# Minibinder variants against a WXG100 family protein

The target is a WXG100 family type VII secretion target from Lachnospiraceae.

Target sequence: MISRFDNIGGNMSLNIDVDITQANEELEGLREAKRSLEKIIDDYVNVGNKMKENWSGENAYKFFNVKYKRYLDRLRGANDELKKLIKDIERTIDYIIEIERQNVGIVENQRR

Starting minibinder sequence: SEQEENEKEFDELAEEANELLDKIFPDGDPLKKLLKELVEFPADMAEAVKGKPASFKIWLDFARKLVAILRQILAEKEADQ

Computed backbone of the complex, before any changes:
């Protein structure tokens, strides 16, 4: 499932209570979605290359440089958005883990 | 004719792709909309290849591969539930 992850920073305890296991499962789902989109883009590019092999002229030029390119750019844009979302989630998980390690260290020092 | 048979297959694949996309993606998902547009073979793309059965057959091959990918995505999603 592809959805925008909305990481609005706040002071509610729910932001700190994020289930790391669930977040990692969602992250793997997004990685799988991205791999599938990459296959779709590869197949779309291959279709375009095969159509170019013996087709030239003004209609071919318009098709490949306007219509075909528009959809290719949109597909690549969607792939870039997935990449950014994946990286943002990865960074958020890393930040939460680091905060928890710092908190464990503070508690350990207080008990010494 | 072969072209008529290919056009019938494309229509069937497009219908299946639309159904799979509805099961995989939520309403309003921009990727869902984009993929539906591609399988509908937009009218301005169809006009550009009008009278070129070989180009249509190549696009038919894309539709076949897309449906196969969508079937796999849905199967994996349902297995996780």
């Amino acid at each position: 499932m592809i959805s925008r992850f909305d990481n609005i920073g706040g002071n509610m305890s729910l932001n700190i209570d994020v289930d790391i296991t669930q977040a990692n499962e969602e992250l793997e789902g997004l990685r799988e979605a991205k791999r599938s989109l990459e296959k779709i883009i590869d197949d779309y590019v291959n279709v375009g290359n095969k159509m170019k092999e013996n087709w030239s002229g003004e209609n071919a030029y318009k098709f490949f440089n306007v219509k075909y390119k528009r959809y290719l750019d949109r597909l690549r844009g969607a792939n870039d958005e997935l990449k950014k979302l994946i990286k943002d989630i990865e960074r958020t998980i890393d930040y939460i883990i680091e905060i928890e390690r710092q908190n464990v260290g503070i508690v350990e020092n207080q008990r010494r | 004719s072969e072209q008529e048979e290919n056009e019938k297959e494309f229509d069937e694949l497009a219908e299946e792709a639309n159904e799979l996309l509805d099961k995989i993606f939520p309403d309003g998902d921009p990727l869902k909309k984009l993929l539906k547009e591609l399988v509908e073979f937009p009218a301005d793309m169809a006009e550009a290849v009008k009278g070129k059965p070989a180009s249509f057959k190549i696009w038919l091959d894309f539709a076949r591969k897309l449906v196969a990918i969508l079937r796999q995505i849905l199967a994996e999603k349902e297995a996780d539930q």

All structures and binding outcomes here are computed rather than measured.

## F62I

Binder Phe62, in helix 3, rests against target Ile40, Asp43, Tyr44 and Val47. The predicted outcome of F62I for target engagement is a large loss against the starting design, which remains the baseline. The variant has no reliable pose, possibly because isoleucine cannot cover the surface that the ring does.

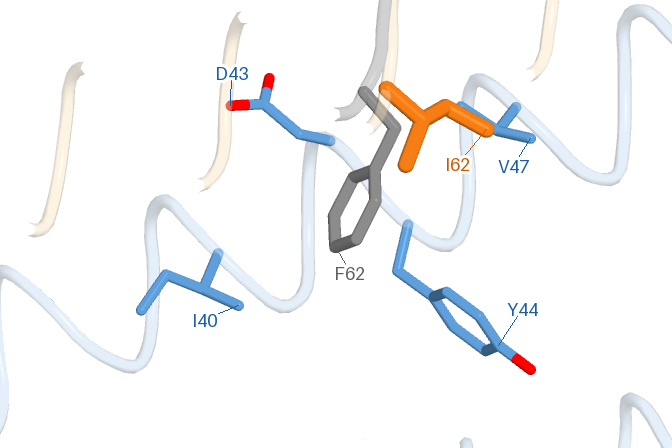
F62I overlaid on the earlier pose, with the old side chain gray, the new one orange, and target Ile40, Asp43, Tyr44 and Val47 blue. The close-ups each come from a single predicted structure, whose polar contacts are dashed; the text goes by what most predictions agree on, which may be fewer bonds.

## D29K

Binder Asp29 sits in a loop without steady target contact. If D29K is introduced, the predicted verdict for binding is severe impairment. The binder can no longer be placed with confidence, and the contacts do not explain why this charge reversal costs so much.

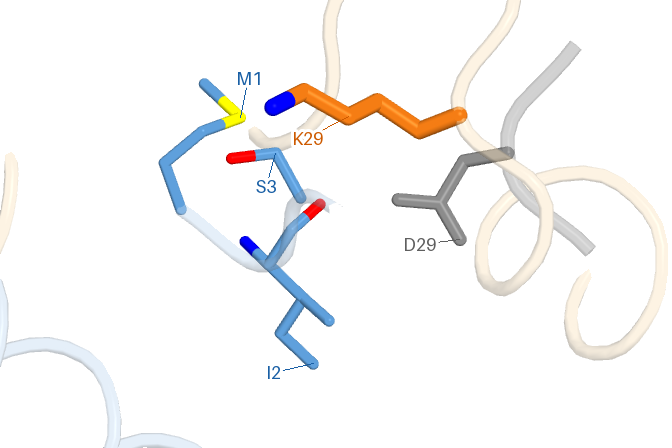
D29K overlaid on the earlier pose, with target Met1, Ile2 and Ser3.

## F62H

Histidine replaces binder Phe62, which touches target Ile40, Asp43, Tyr44 and Val47. Under F62H, modelled affinity moves sharply downward. No dependable pose emerges, suggesting that a smaller, more polar ring suits this largely hydrophobic patch poorly.

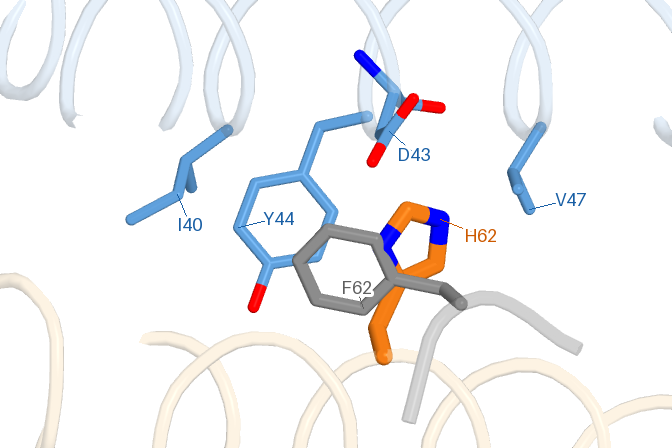
F62H with target Ile40, Asp43, Tyr44 and Val47.

## I73R

Binder Ile73, in helix 3, touches target Ser36. The predicted affinity conferred by I73R exceeds that of the baseline, and the mutation is kept. Arg73 forms a salt bridge with target Glu32 and a hydrogen bond to the backbone of target Gly29. A long, positive side chain probably suits this polar stretch better.

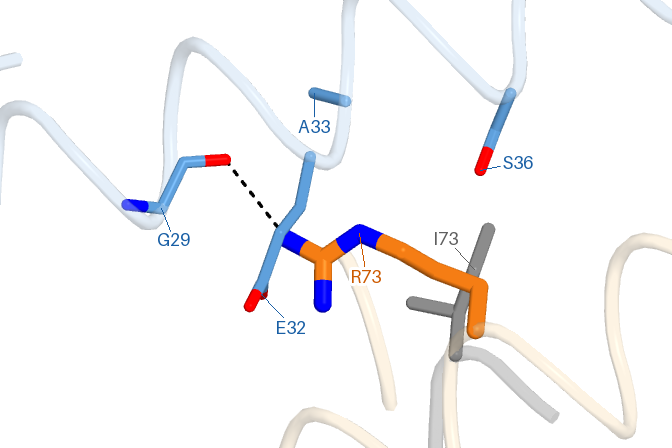
I73R with target Gly29, Glu32, Ala33 and Ser36.

## D80R

Binder Asp80, late in helix 3, lies near the likewise negative target Glu32. The model output for D80R is improved binding, so it joins I73R in the baseline. Arg80 makes a salt bridge with that glutamate, apparently turning repulsion into attraction.

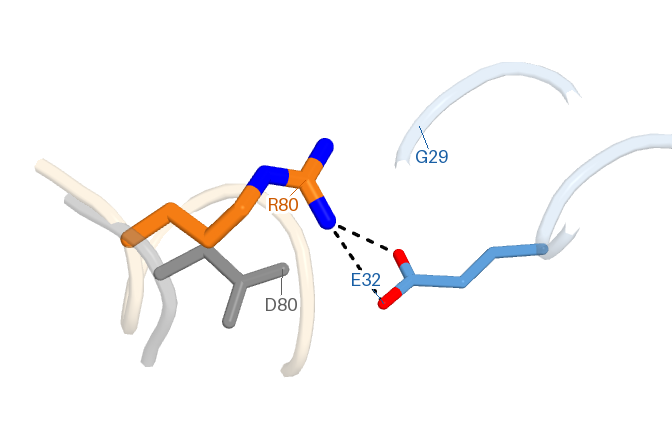
D80R with target Gly29 and Glu32.

## I69K

Binder Ile69, in helix 3, contacts target Ser36, Lys39 and Ile40. The computed outcome of I69K is a large loss of engagement. Lys69 still touches target Lys39 and gains a salt bridge to target Asp43, but leaves Ser36 and Ile40. The charge pair seems a poor substitute for that packing.

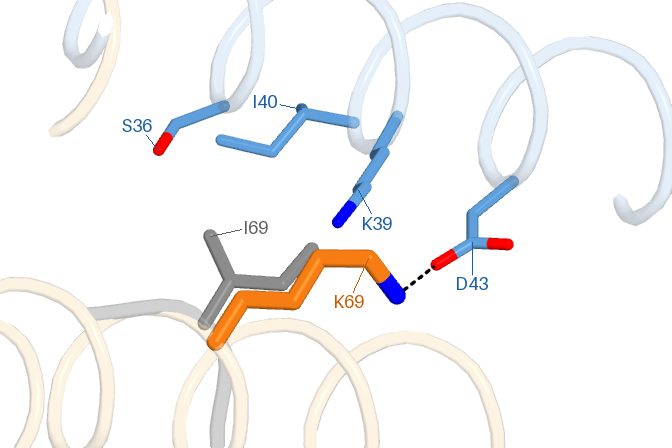
I69K with target Ser36, Lys39, Ile40 and Asp43.

## R80Y

Binder Arg80 forms a salt bridge with target Glu32. With R80Y introduced, binding is expected to be impaired, so arginine stays. Tyr80 makes no lasting target contact, which supports the inference that positive charge matters more here than bulk.

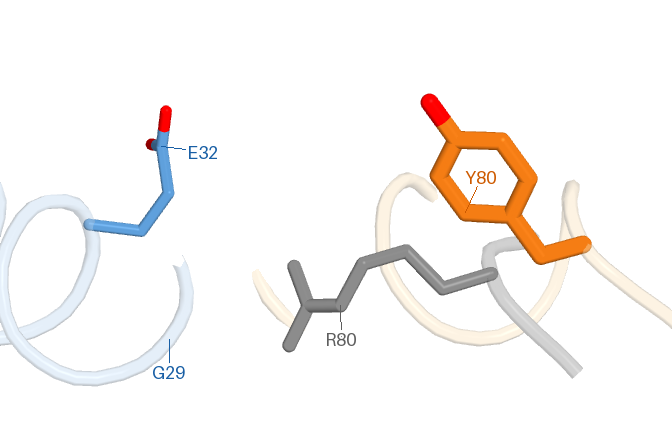
R80Y with target Gly29 and Glu32.

## L34D

Binder Leu34, in helix 2, nestles against target Tyr71, Arg74 and Leu75. Under L34D, predicted affinity falls steeply. No convincing pose is found. Burying a short, charged side chain is probably costly, even with target Arg74 nearby.

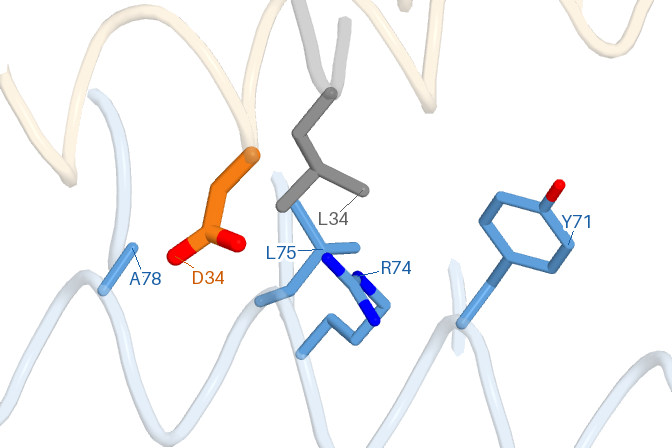
L34D with target Tyr71, Arg74, Leu75 and Ala78.

## L34Y

Tyrosine takes the place of binder Leu34, the partner of target Tyr71, Arg74 and Leu75. The modelled affinity conferred by L34Y trails the baseline by a wide margin. Tyr34 touches target Ala78 instead, while binder Leu31, Leu35 and Leu38 change or lose partners. The larger ring seems to displace helix 2.

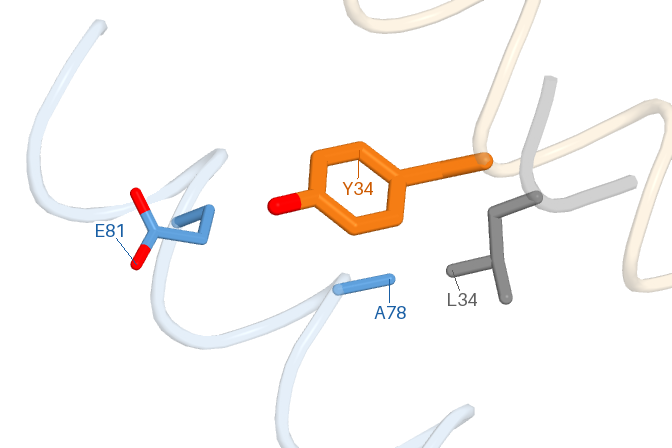
L34Y with target Ala78 and Glu81, the old binder overlaid on the new pose.

## I69L

Binder Ile69, beside target Ser36, Lys39 and Ile40, becomes its isomer leucine. The model reports greatly impaired binding for I69L. Leu69 loses target Lys39; elsewhere, binder Phe41 loses target Lys67 and binder Met45 gains target Tyr71. Isoleucine's branching may matter, though these modest shifts hardly explain so large a drop.

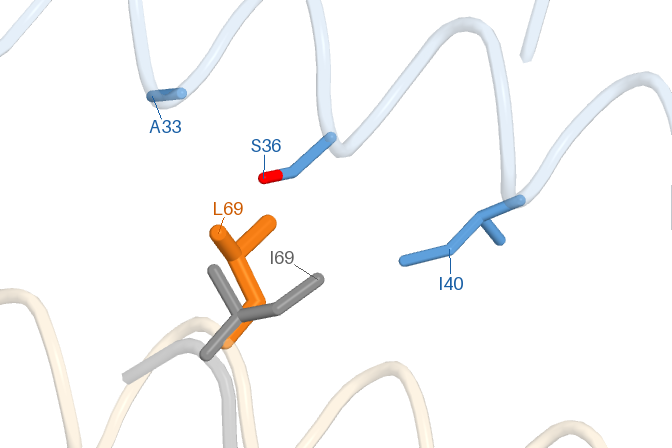
I69L with target Ala33, Ser36 and Ile40, the old binder overlaid on the new pose.

## L34H

Binder Leu34, against target Tyr71, Arg74 and Leu75, becomes histidine. For target engagement, the predicted result is a large loss. Like tyrosine, His34 shifts to target Ala78, and helix 2 loses contacts with target Leu37, Ile40 and Tyr44. Together, the replacements suggest that this site needs leucine's shape and nonpolar character.

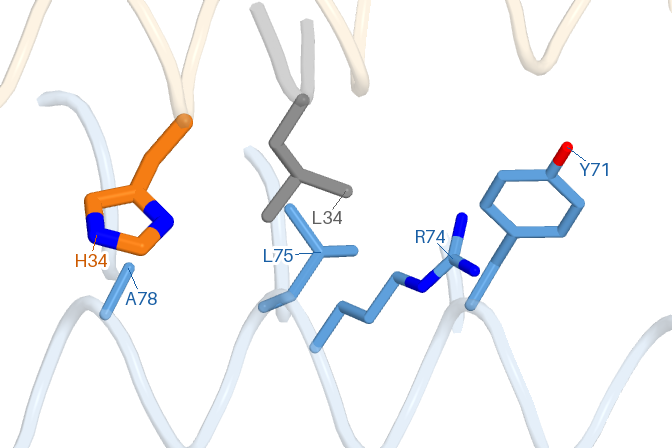
L34H with target Tyr71, Arg74, Leu75 and Ala78.

## D44Q

Binder Asp44, in helix 2, makes a salt bridge with target Lys67. If D44Q is introduced, the computed verdict is weaker binding. Neutral Gln44 finds no steady partner on the target, so the missing charge pair is the likely cause.

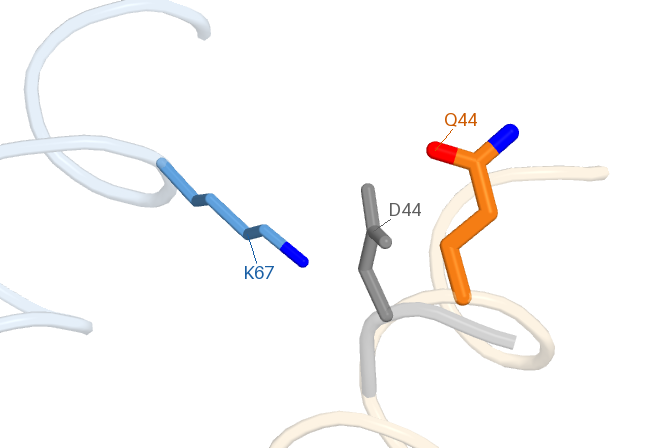
D44Q with target Lys67.

## S55V

Binder Ser55, early in helix 3, only grazes target Met51. Under S55V, predicted affinity moves upward, and the baseline becomes S55V/I73R/D80R. Val55 fits against target Met51, Asn54 and Trp55, probably covering nonpolar surface that the small, polar serine leaves open.

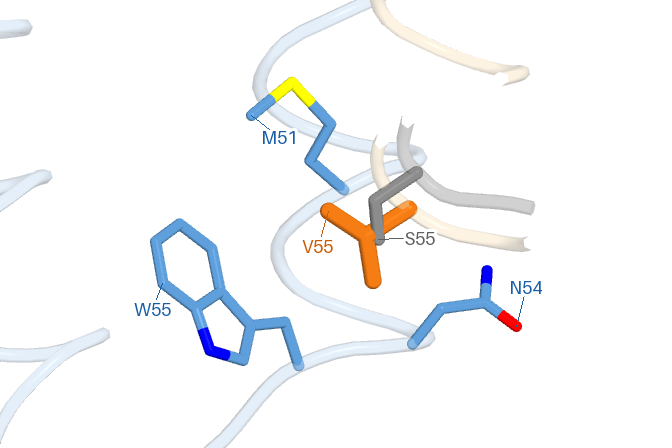
S55V with target Met51, Asn54 and Trp55.

## A48Y

Binder Ala48, in helix 2, makes marginal contact with target Trp55. The modelled affinity conferred by A48Y roughly equals that of the baseline, which keeps alanine. Tyr48 leans on target Trp55 and hydrogen-bonds to target Asn59, while binder Met45 gains target Lys67. The cost of ordering and desolvating tyrosine may offset these additions.

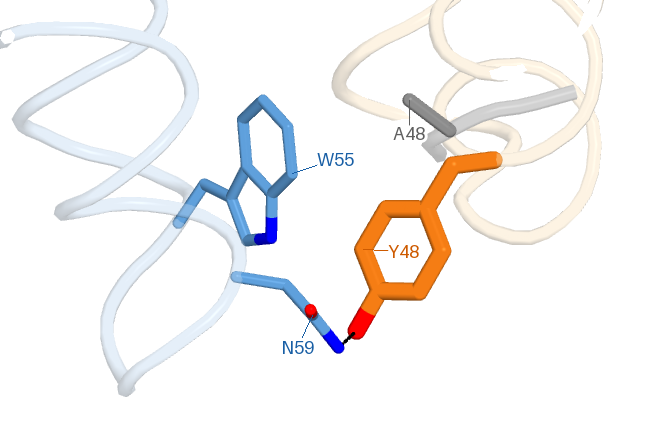
A48Y with target Trp55 and Asn59.

## L66E

Binder Leu66, in helix 3, rests on target Ile40. The model output for L66E is impaired binding. Glu66 sits by negative target Asp43, and binder Ile69 loses target Ser36 and Ile40. Repulsion and lost packing likely outweigh a new salt bridge from binder Lys65 to target Asp43 and a hydrogen bond from binder Arg73 to target Ser36.

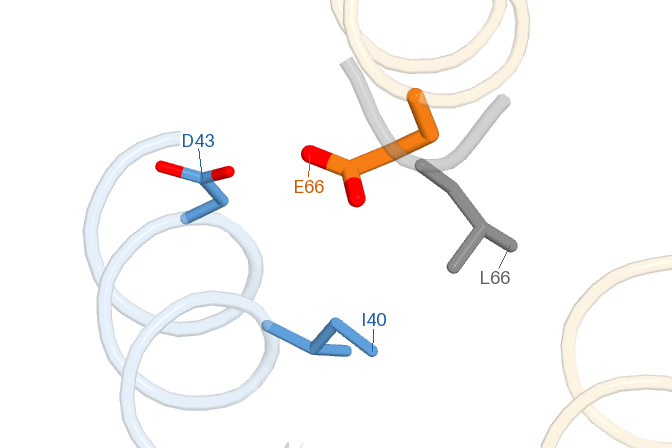
L66E with target Ile40 and Asp43.

## L31I

Binder Leu31, early in helix 2, touches target Leu37. The predicted outcome of L31I is essentially no change in engagement, and leucine stays. Ile31 meets target Leu82 instead, and binder Arg73 regains its hydrogen bond to the backbone of target Gly29. One hydrophobic contact appears to substitute for another.

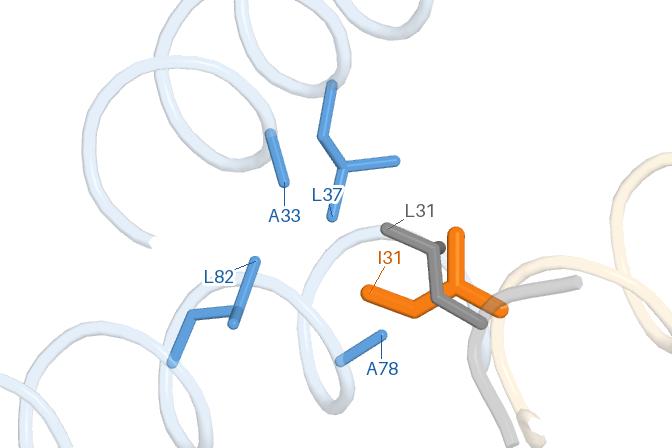
L31I with target Ala33, Leu37, Ala78 and Leu82.

## F62V

In this baseline, binder Phe62 contacts target Asp43, Tyr44 and Val47. With F62V introduced, the expected verdict for binding is severe impairment. Val62 reaches only target Val47, binder Leu31 loses target Leu37, and binder Leu34 loses target Tyr71 and Leu75. The phenyl ring may therefore help seat helix 2 as well.

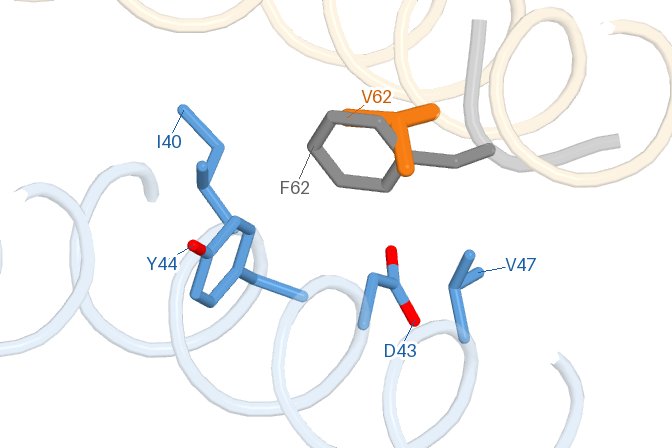
F62V with target Ile40, Asp43, Tyr44 and Val47.

## F41W

Binder Phe41, in helix 2, lies against target Phe63, Lys67 and Tyr71. Under F41W, computed affinity hardly moves, and the mutation is not kept. Trp41 has the same partners, so the larger ring seems to fit without adding anything.

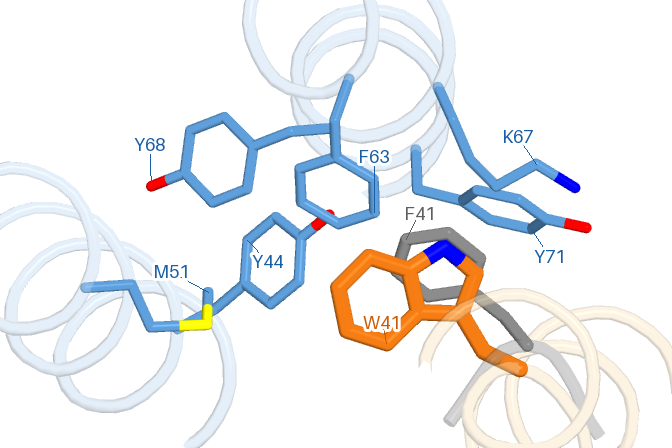
F41W with target residues including Phe63, Lys67 and Tyr71.

## F41L

Leucine replaces binder Phe41, which touches target Phe63, Lys67 and Tyr71. The predicted affinity conferred by F41L about matches that of the baseline, which retains phenylalanine. Leu41 has no persistent target contact, while binder Val49 picks up target Phe63. Either this compensates or the ring contributes little.

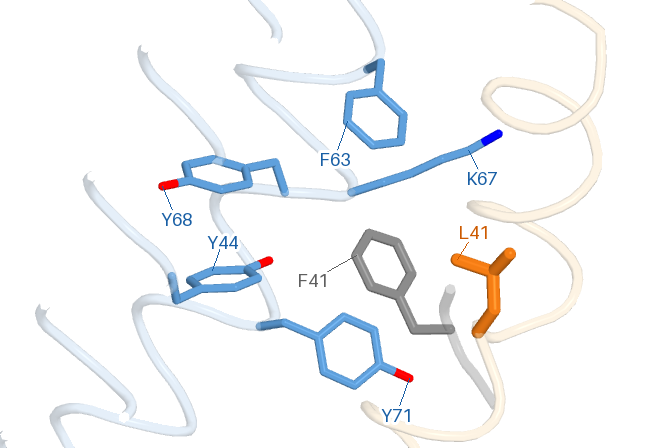
F41L with target residues including Phe63, Lys67 and Tyr71.

## S55V/I73R/D80R

The best design overall carries S55V/I73R/D80R. It is predicted to bind far better than the start, with a confidently modelled interface.

Final sequence: SEQEENEKEFDELAEEANELLDKIFPDGDPLKKLLKELVEFPADMAEAVKGKPAVFKIWLDFARKLVAILRQRLAEKEARQ

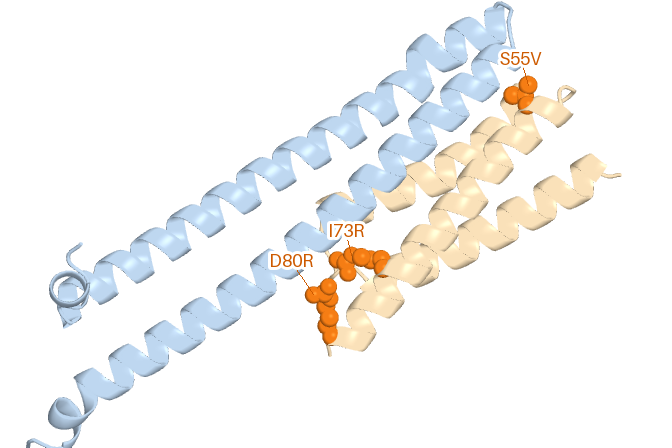
The final complex, with the target pale blue, the binder pale orange and the S55V/I73R/D80R side chains as orange spheres.

## What this target wants from a binder

The predictions favor a closely fitted hydrophobic core on binder helices 2 and 3. Binder Leu34 meets target Tyr71, Arg74 and Leu75; binder Phe62 covers target Asp43, Tyr44 and Val47; and binder Leu66 and Ile69 share target Ile40. A small nonpolar side chain, valine, at binder position 55 extends this surface over target Met51 and Trp55.

Around the core, they favor complementary charge. In the final model, binder Arg73 lies against target Glu32 and Ala33, binder Arg80 forms salt bridges with target Glu28 and Glu32, and binder Asp44 pairs with target Lys67.

On the binder, the predictions argue against shrinking Phe62, placing polar rings at position 34, putting charge at 34, 66 or 69, neutralizing Asp44 or Arg80, and making Asp29 a lysine. Even leucine for Ile69 is strongly disfavored. Binder positions 31, 41 and 48 tolerate the substitutions tried, but added bulk or contacts there bring no predicted gain.